# Fitting a nanobody to a Romboutsia helix-turn-helix protein

How can one binder cover an oily patch while satisfying the charges around it? This site on a Romboutsia helix-turn-helix protein sets leucine and phenylalanine among lysines, glutamates and an asparagine-bearing loop. Burying hydrophobic surface pays, but burying an unpartnered polar group costs.

Target sequence: MGLRILKSKRALFGLTQVKVANMMGMNTKTYNLKENGRVDFSLEEVVKISKVLNLNIKEVNEIFLNLDIEN

Starting nanobody: QVQLQESGGGLVQAGDSLRLSCTTSGSGFSIKASGWFRQAPGEEREFGASIDWTGNLNYADSVKGRFTISRDNAKNTVYLQMNSLKAEDTAVYYCAADIIRPSSGTGSELYWGQGTQVTVSS

The two are predicted to dock like this:
């Protein structure tokens, strides 16, 4: 669902799936499947991709967690 | 607060050119990257073009050679010059920007405009 946000942020900075997969320490096919929602990101991978793409907590929630958080 | 506003959409004929503008309004922000995405009916929103704060340009293969992204930092405006338009370019075009607000303390965040319709008739 929120993977469109992830894809958009990666594309906005001109990062290819190959380059992001390399930064994540995974093969490109695996990254492609995860970014397209065919395979889930693990929690460790969520933390890692957040650092790679400079995602804030709000974006992490929208992309991966979809938690109802009231402040 | 920060808002993105697109303009310049419309109905044109195949082969025509069109220039879209996206202005970022507000204060207390820095733009790390800006770009254009598009969404045809029933399709996923797809990347078109981007420019980062260092001036690096990126284009989707489907628009390379026909579209040119540029910006005017004094106006906080990014432009998409679309030449040699095709019926396949018909879509809602969205401006997006990755923006830092120092007061937030959380790094950058992706912002979107409302979209502007581009229709290319054959």
């Amino acid at each position: 669902m929120g993977l469109r946000i992830l894809k958009s942020k990666r594309a906005l900075f001109g990062l290819t799936q190959v380059k992001v997969a390399n930064m994540m320490g995974m093969n490109t096919k695996t990254y492609n499947l995860k970014e397209n929602g065919r395979v889930d990101f693990s929690l460790e991978e969520v933390v890692k991709i957040s650092k790679v793409l400079n995602l804030n907590i709000k974006e992490v929630n929208e992309i991966f967690l979809n938690l109802d958080i009231e402040n | 607060q920060v808002q993105l506003q697109e303009s310049g959409g419309g109905l044109v004929q195949a082969g025509d050119s069109l220039r879209l503008s996206c202005t970022t309004s507000g204060s207390g922000f820095s733009i790390k990257a800006s770009g254009w995405f598009r969404q045809a009916p029933g399709e996923e929103r797809e990347f078109g073009a981007s420019i980062d704060w260092t001036g690096n340009l990126n284009y989707a293969d489907s628009v390379k050679g026909r579209f040119t992204i540029s910006r005017d930092n004094a106006k906080n405006t990014v432009y998409l010059q679309m030449n040699s338009l095709k019926a396949e370019d018909t879509a809602v075009y969205y401006c997006a920007a990755d923006i830092i607000r120092p007061s937030s303390g959380t790094g950058s965040e992706l912002y979107w405009g409302q979209g502007t319709q581009v229709t290319v008739s054959s």

None of these binders has been made or assayed, so all structures and binding effects are predictions. Numbering is sequential along each chain, with no antibody scheme. Every swap is in the nanobody, and each trial is compared with the reference, the best design so far.

## Around the hydrophobic patch

Trial 1. What happens with S34I in CDR1 and P102A in CDR3?

Result: Predicted binding is much stronger. Isoleucine, like serine before it, only grazes target L12, and position 102 has no steady contact either way. Elsewhere, binder S108 gains hydrogen bonds to target K9 and N54. The swaps may act indirectly, by adjusting how CDR3 sits. Both enter the reference.

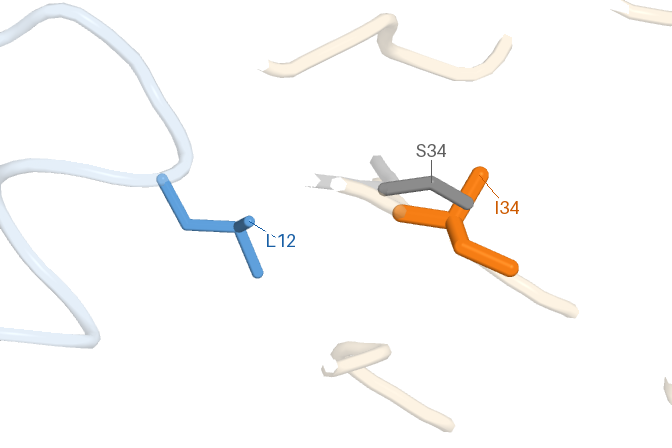
S34I beside target L12, with the old side chain gray, the new one orange and target residues blue. The close-ups each come from a single predicted structure, whose polar contacts are dashed; the discussion ignores those that don't recur across predictions.

Trial 2. How does the reference respond to I34L, S50H, D98S and G107H, spread over all three CDRs?

Result: Predicted affinity falls sharply. No reliable complex emerges, so only the old contacts offer clues. Binder S50 in CDR2 hydrogen-bonds to the backbone of target L12, where histidine may be too bulky. Serine at binder 98 cannot keep the salt bridge to target K9. The reference stands.

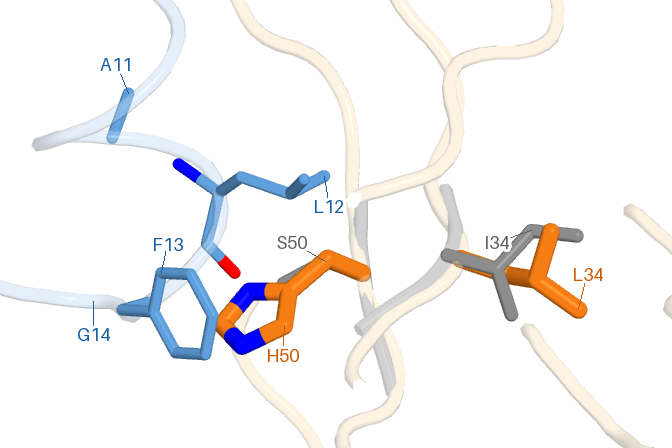
S50H and I34L, overlaid on the reference pose, near target A11, L12, F13 and G14.

Trial 3. Suppose I34S restores the original serine, alongside N58Y in CDR2 and R101L and G107A in CDR3?

Result: Predicted binding is weaker. Tyrosine extends binder 58's packing from target G14 to F13. However, binder S108 loses its backbone pairing with target N54 and N56, and binder L110 leaves target K9. Those CDR3 losses plausibly outweigh the added packing, and the swaps are dropped.

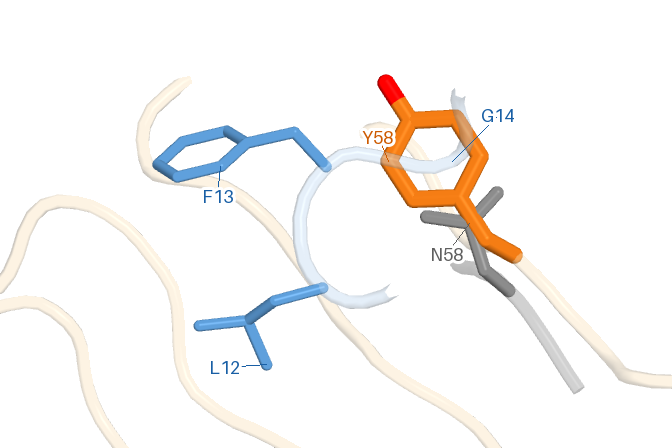
N58Y with target L12, F13 and G14.

Trial 4. What do K32L and I34Y do together in CDR1?

Result: The pair is expected to reduce affinity greatly, and is discarded. The binder cannot be placed with confidence. In the reference, its K32 lies against target F13, a contact leucine could plausibly make. Tyrosine may crowd position 34, though neither swap is isolated.

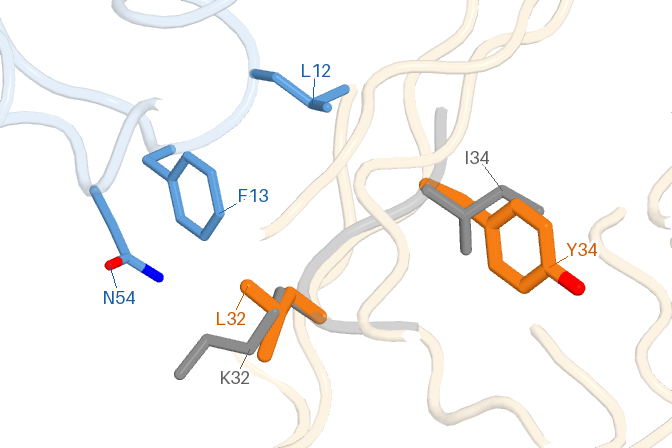
K32L and I34Y, overlaid on the reference pose, near target L12, F13 and N54.

Trial 5. What about L57I and N58Y in CDR2, with A102P and G107A in CDR3?

Result: Predicted affinity falls. Binder Y58 again reaches target F13, and A107 settles against target N56, while positions 57 and 102 have no steady contact. These contacts do not explain the decline. The shared swaps N58Y and G107A are suspects, but this trial and trial 3 each also undo part of trial 1. The reference stays.

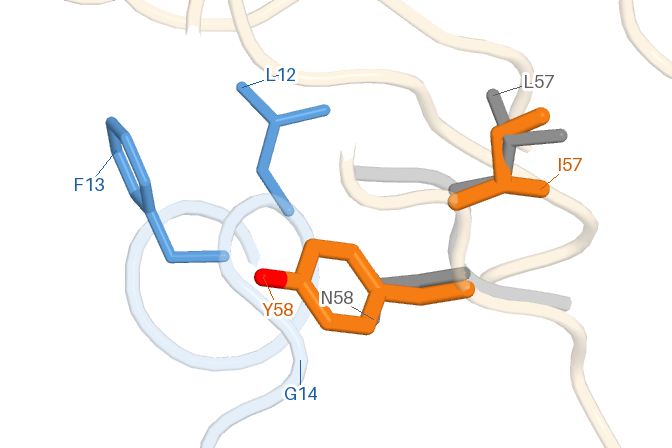
N58Y and L57I near target L12, F13 and G14.

## The polar loop and neighbouring helices

Trial 6. How does A33G in CDR1 fare with G107E, E109I and L110V in CDR3?

Result: The combination is predicted to be very damaging. Its binding geometry is uncertain. Glycine removes the methyl with which binder A33 meets target L12 and F13. Isoleucine cannot reproduce binder E109's hydrogen bond to target N56 or salt bridge to K58, and valine shortens the side chain resting on target S8 and K9. None is kept.

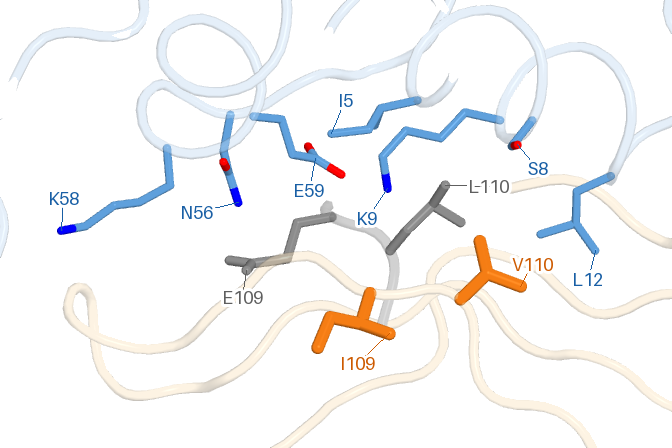
L110V and E109I near target I5, S8, K9, L12, N56, K58 and E59.

Trial 7. What follows from I34M in CDR1 and S50W in CDR2?

Result: Predicted binding is far weaker, and the reference holds. No dependable pose is found. Tryptophan could in principle cover a leucine, but binder S50 already sits within hydrogen-bonding distance of the backbone of target L12, probably leaving little room. Methionine's share is unknown.

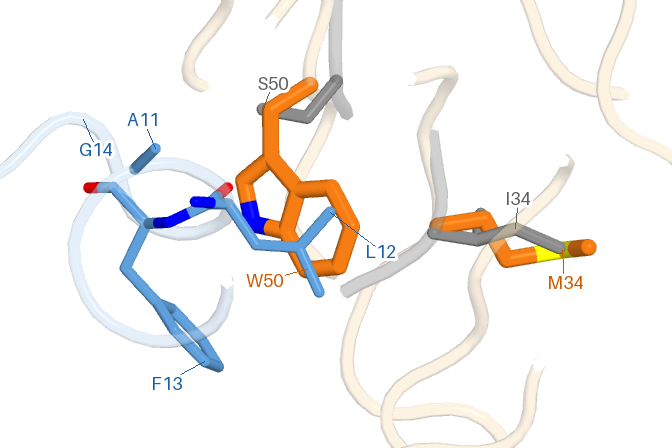
S50W and I34M, overlaid on the reference pose, near target A11, L12, F13 and G14.

Trial 8. And K32Q in CDR1 with S108K in CDR3?

Result: These swaps are expected to reduce affinity severely. The model settles on no clear arrangement. Binder S108 hydrogen-bonds to target K9 and pairs with the backbone of N54 and N56. Lysine would bring length and a positive charge next to target K9, which may disrupt that network. Both swaps are rejected.

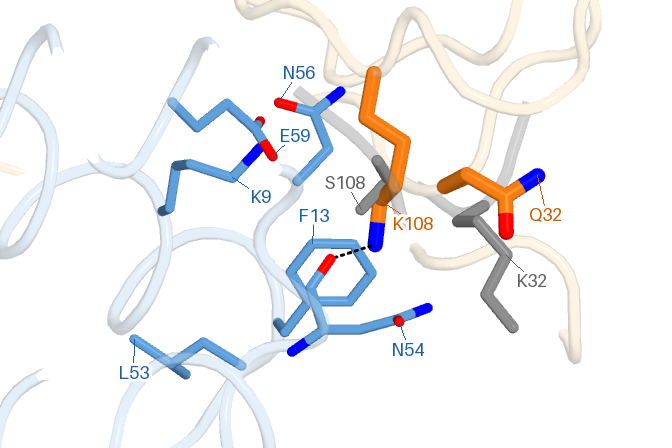
S108K and K32Q with target K9, F13, L53, N54, N56 and E59.

Trial 9. What if CDR3 becomes more hydrophobic through D98F and G107L?

Result: Predicted affinity drops steeply, so neither stays. There is no trustworthy complex to inspect. Phenylalanine would relieve the like-charge contact between binder D98 and target E59, but forfeit the salt bridge to target K9. Leucine may also restrict a turn that glycine makes easily.

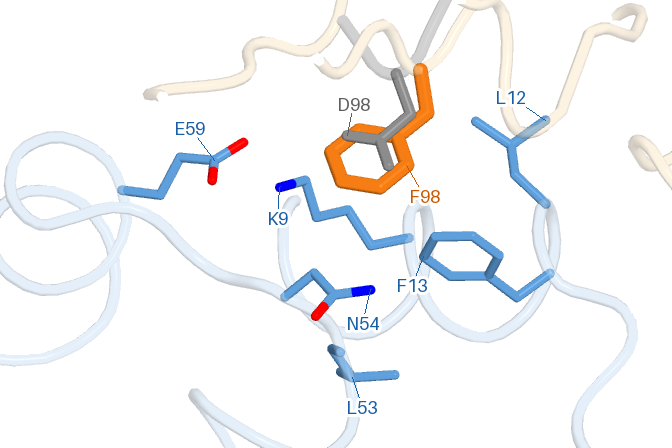
D98F among target K9, L12, F13, L53, N54 and E59.

Trial 10. How does CDR2 respond to S50Y and N58R?

Result: Predicted binding is much weaker, leaving the reference unchanged. The pose is again unresolved. Both swaps enlarge residues close to the target, binder 50 at L12 and binder 58 at G14. Histidine, tryptophan and tyrosine at 50 have now all accompanied large losses, suggesting crowding, although each came with other swaps.

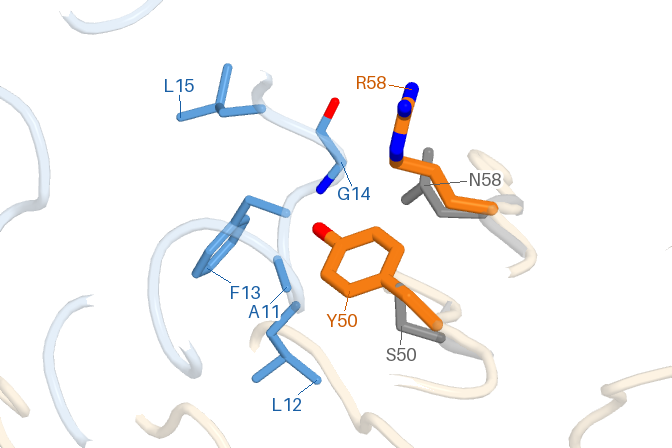
N58R and S50Y, overlaid on the reference pose, near target A11, L12, F13, G14 and L15.

Trial 11. What comes of N58G in CDR2 and S108R in CDR3?

Result: This pair is predicted to be highly damaging and is set aside. No convincing placement appears. Glycine removes the side chain lying on target G14, while arginine, like lysine, probably fits poorly beside target K9.

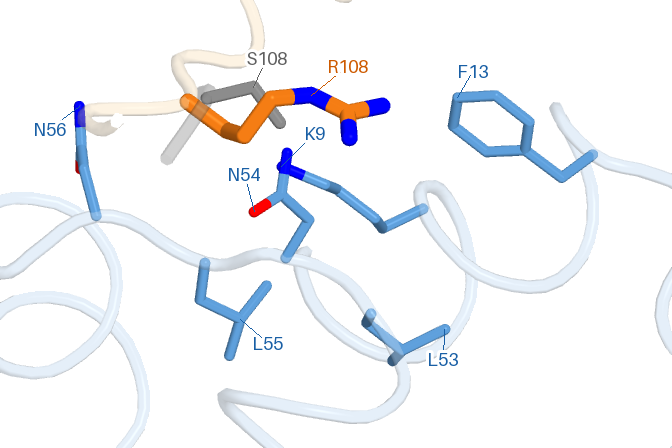
S108R, overlaid on the reference pose, near target K9, F13, L53, N54, L55 and N56.

Trial 12. What about two modest swaps, I34L in CDR1 and S108A in CDR3?

Result: Predicted affinity falls a long way. The complex is poorly defined. Alanine is small but lacks the hydroxyl that binder S108 offers target K9 and N54, so size alone may not suffice. Leucine's different branching at 34 could also matter. Neither is retained.

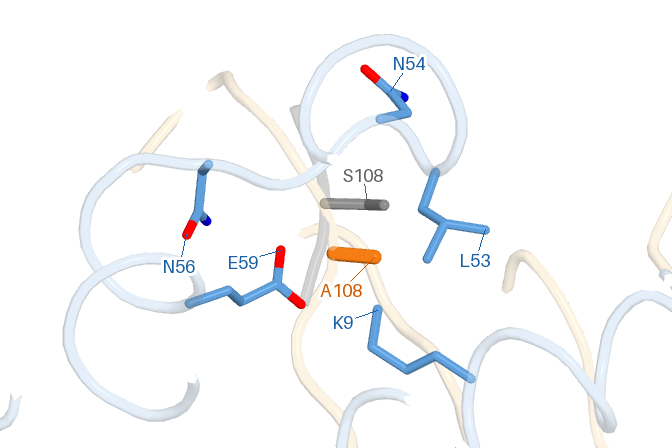
S108A with target K9, L53, N54, N56 and E59.

Trial 13. And if S108A is paired with A33N in CDR1?

Result: Predicted binding is again far weaker, and the reference remains. No firm pose emerges. Asparagine would put a polar amide against target L12 and F13. Still, a similar loss with different partner swaps strengthens the inference that binder 108 benefits from its hydroxyl.

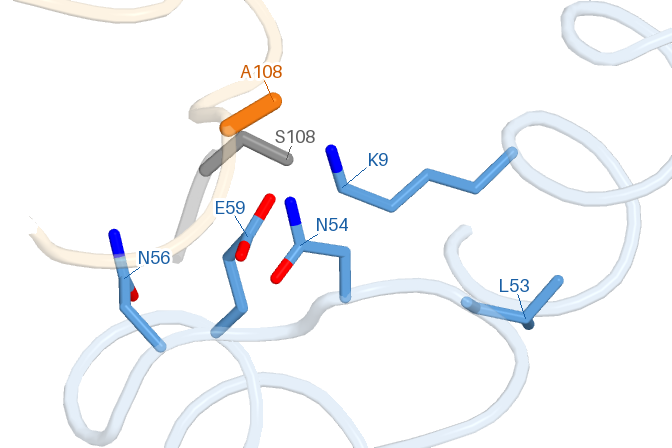
S108A beside target K9, L53, N54, N56 and E59.

## The edges of the interface

Trial 14. What happens in CDR3 with S104Q and the charge reversal E109K?

Result: The pair is expected to enhance affinity. Binder 109 gives up its hydrogen bond to target N56 and trades a salt bridge with K58 for one with E62, still packing on K58 and E59. Position 104, which only brushed target N56, now reaches K58. Lysine may suit the nearby glutamates better, but the swaps share the credit and both join the reference.

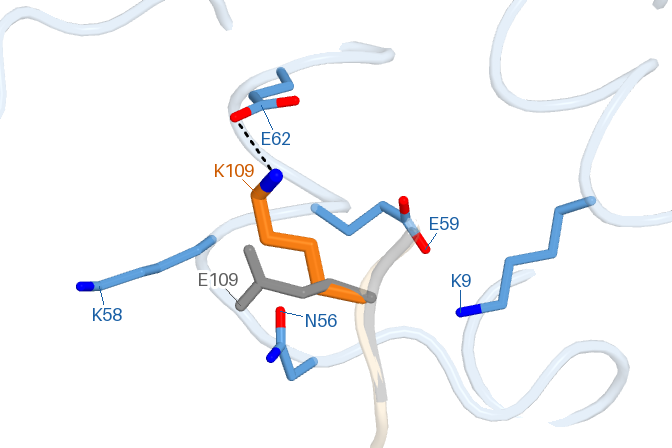
E109K with target K9, N56, K58, E59 and E62.

Trial 15. What do D52Q in CDR2 and A96T at the base of CDR3 bring?

Result: Predicted affinity falls markedly. Unlike aspartate, binder Q52 packs on target F13 and hydrogen-bonds to its backbone, while position 96 still only skims target L12. Binder F37 gains contact with target A11. But binder E44 loses its salt bridge to target R4, and Q104 leaves target K58, perhaps because the binder shifts. The reference is unchanged.

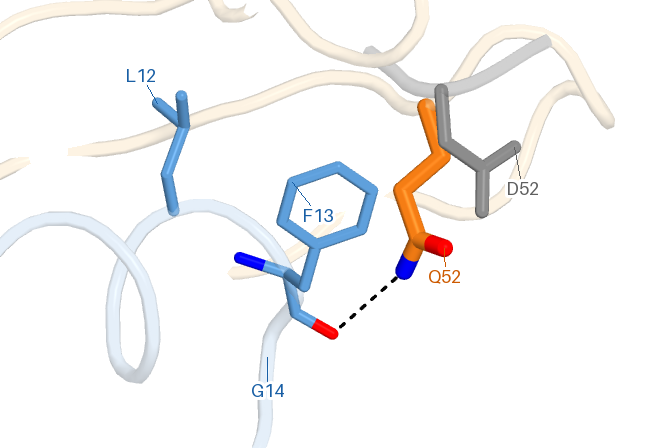
D52Q beside target L12, F13 and G14.

Trial 16. What if D52Q and A96T come with K32L in CDR1 and I100R in CDR3?

Result: This set is predicted to be advantageous, and all four swaps enter the reference. Binder Q52 makes the same new contacts, but now the R4 salt bridge and Q104 packing survive. Leucine at 32 keeps lysine's contact with target F13 and offers the ring an uncharged surface. That may be the difference, yet I100R could act indirectly despite having no steady contact. Leucine's acceptance here also casts suspicion on I34Y in trial 4.

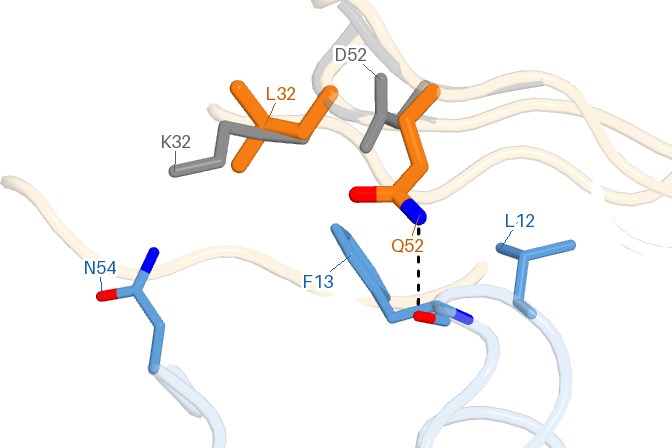
K32L and D52Q with target L12, F13 and N54.

Trial 17. How do L32N in CDR1 and S108D in CDR3 fare?

Result: Predicted binding is far weaker, and both are dropped. Binder N32 still packs on target F13. Although aspartate might seem a natural partner for target K9, binder D108 loses serine's hydrogen bonds and only grazes target N56 and E59, whose charge may repel it. Binder E44 also loses its salt bridge to target R4, and Q104 its contacts with target N56 and K58.

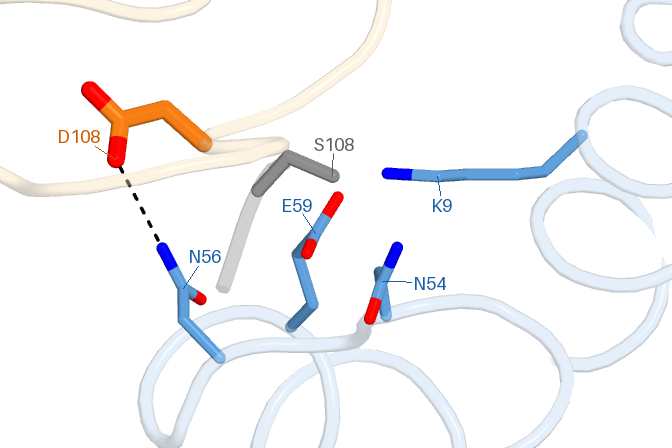
S108D near target K9, N54, N56 and E59.

## What the target asks of a binder

The best design comes from trial 16 and carries K32L, S34I, D52Q, A96T, I100R, P102A, S104Q and E109K. Its modelled interface is confident, and its predicted binding is much stronger than the starting nanobody's.

Final sequence: QVQLQESGGGLVQAGDSLRLSCTTSGSGFSILAIGWFRQAPGEEREFGASIQWTGNLNYADSVKGRFTISRDNAKNTVYLQMNSLKAEDTAVYYCTADIRRASQGTGSKLYWGQGTQVTVSS

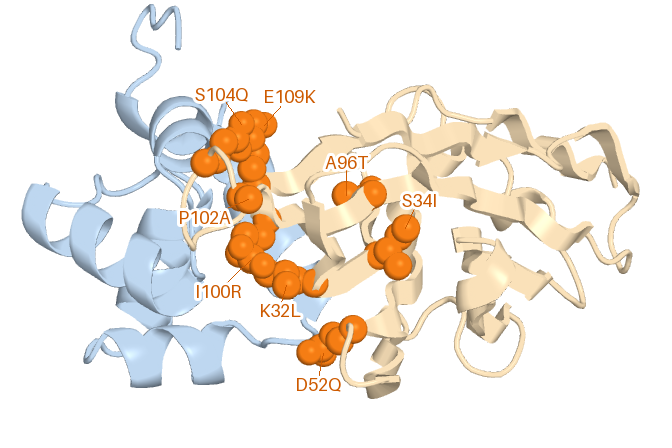
The final complex, with the target pale blue, the binder pale orange and side chains that differ from the start as orange spheres.

The predictions favor a close hydrophobic cover over target S8, A11, L12 and F13, supplied by binder L32, A33, F37, F47, L110 and W112, with isoleucine nearby at 34. Binder S50 and, in the right company, Q52 satisfy the patch's backbone with hydrogen bonds, while N58 rests on target G14.

Around that patch, they favor serine at binder 108, bonded to target K9 and the N54–N56 loop, with glycine before it. Charges pair locally: binder D98 with target K9, binder E44 with target R4, and binder K109 with target E62, supported by binder Q104 against target K58.

They disfavor bulky rings at binder 50, loss of the acid at 98, and replacement of S108 with alanine or a charged residue. Because the swaps came in groups, these preferences remain inferences, and any new contact has to be weighed against those lost elsewhere.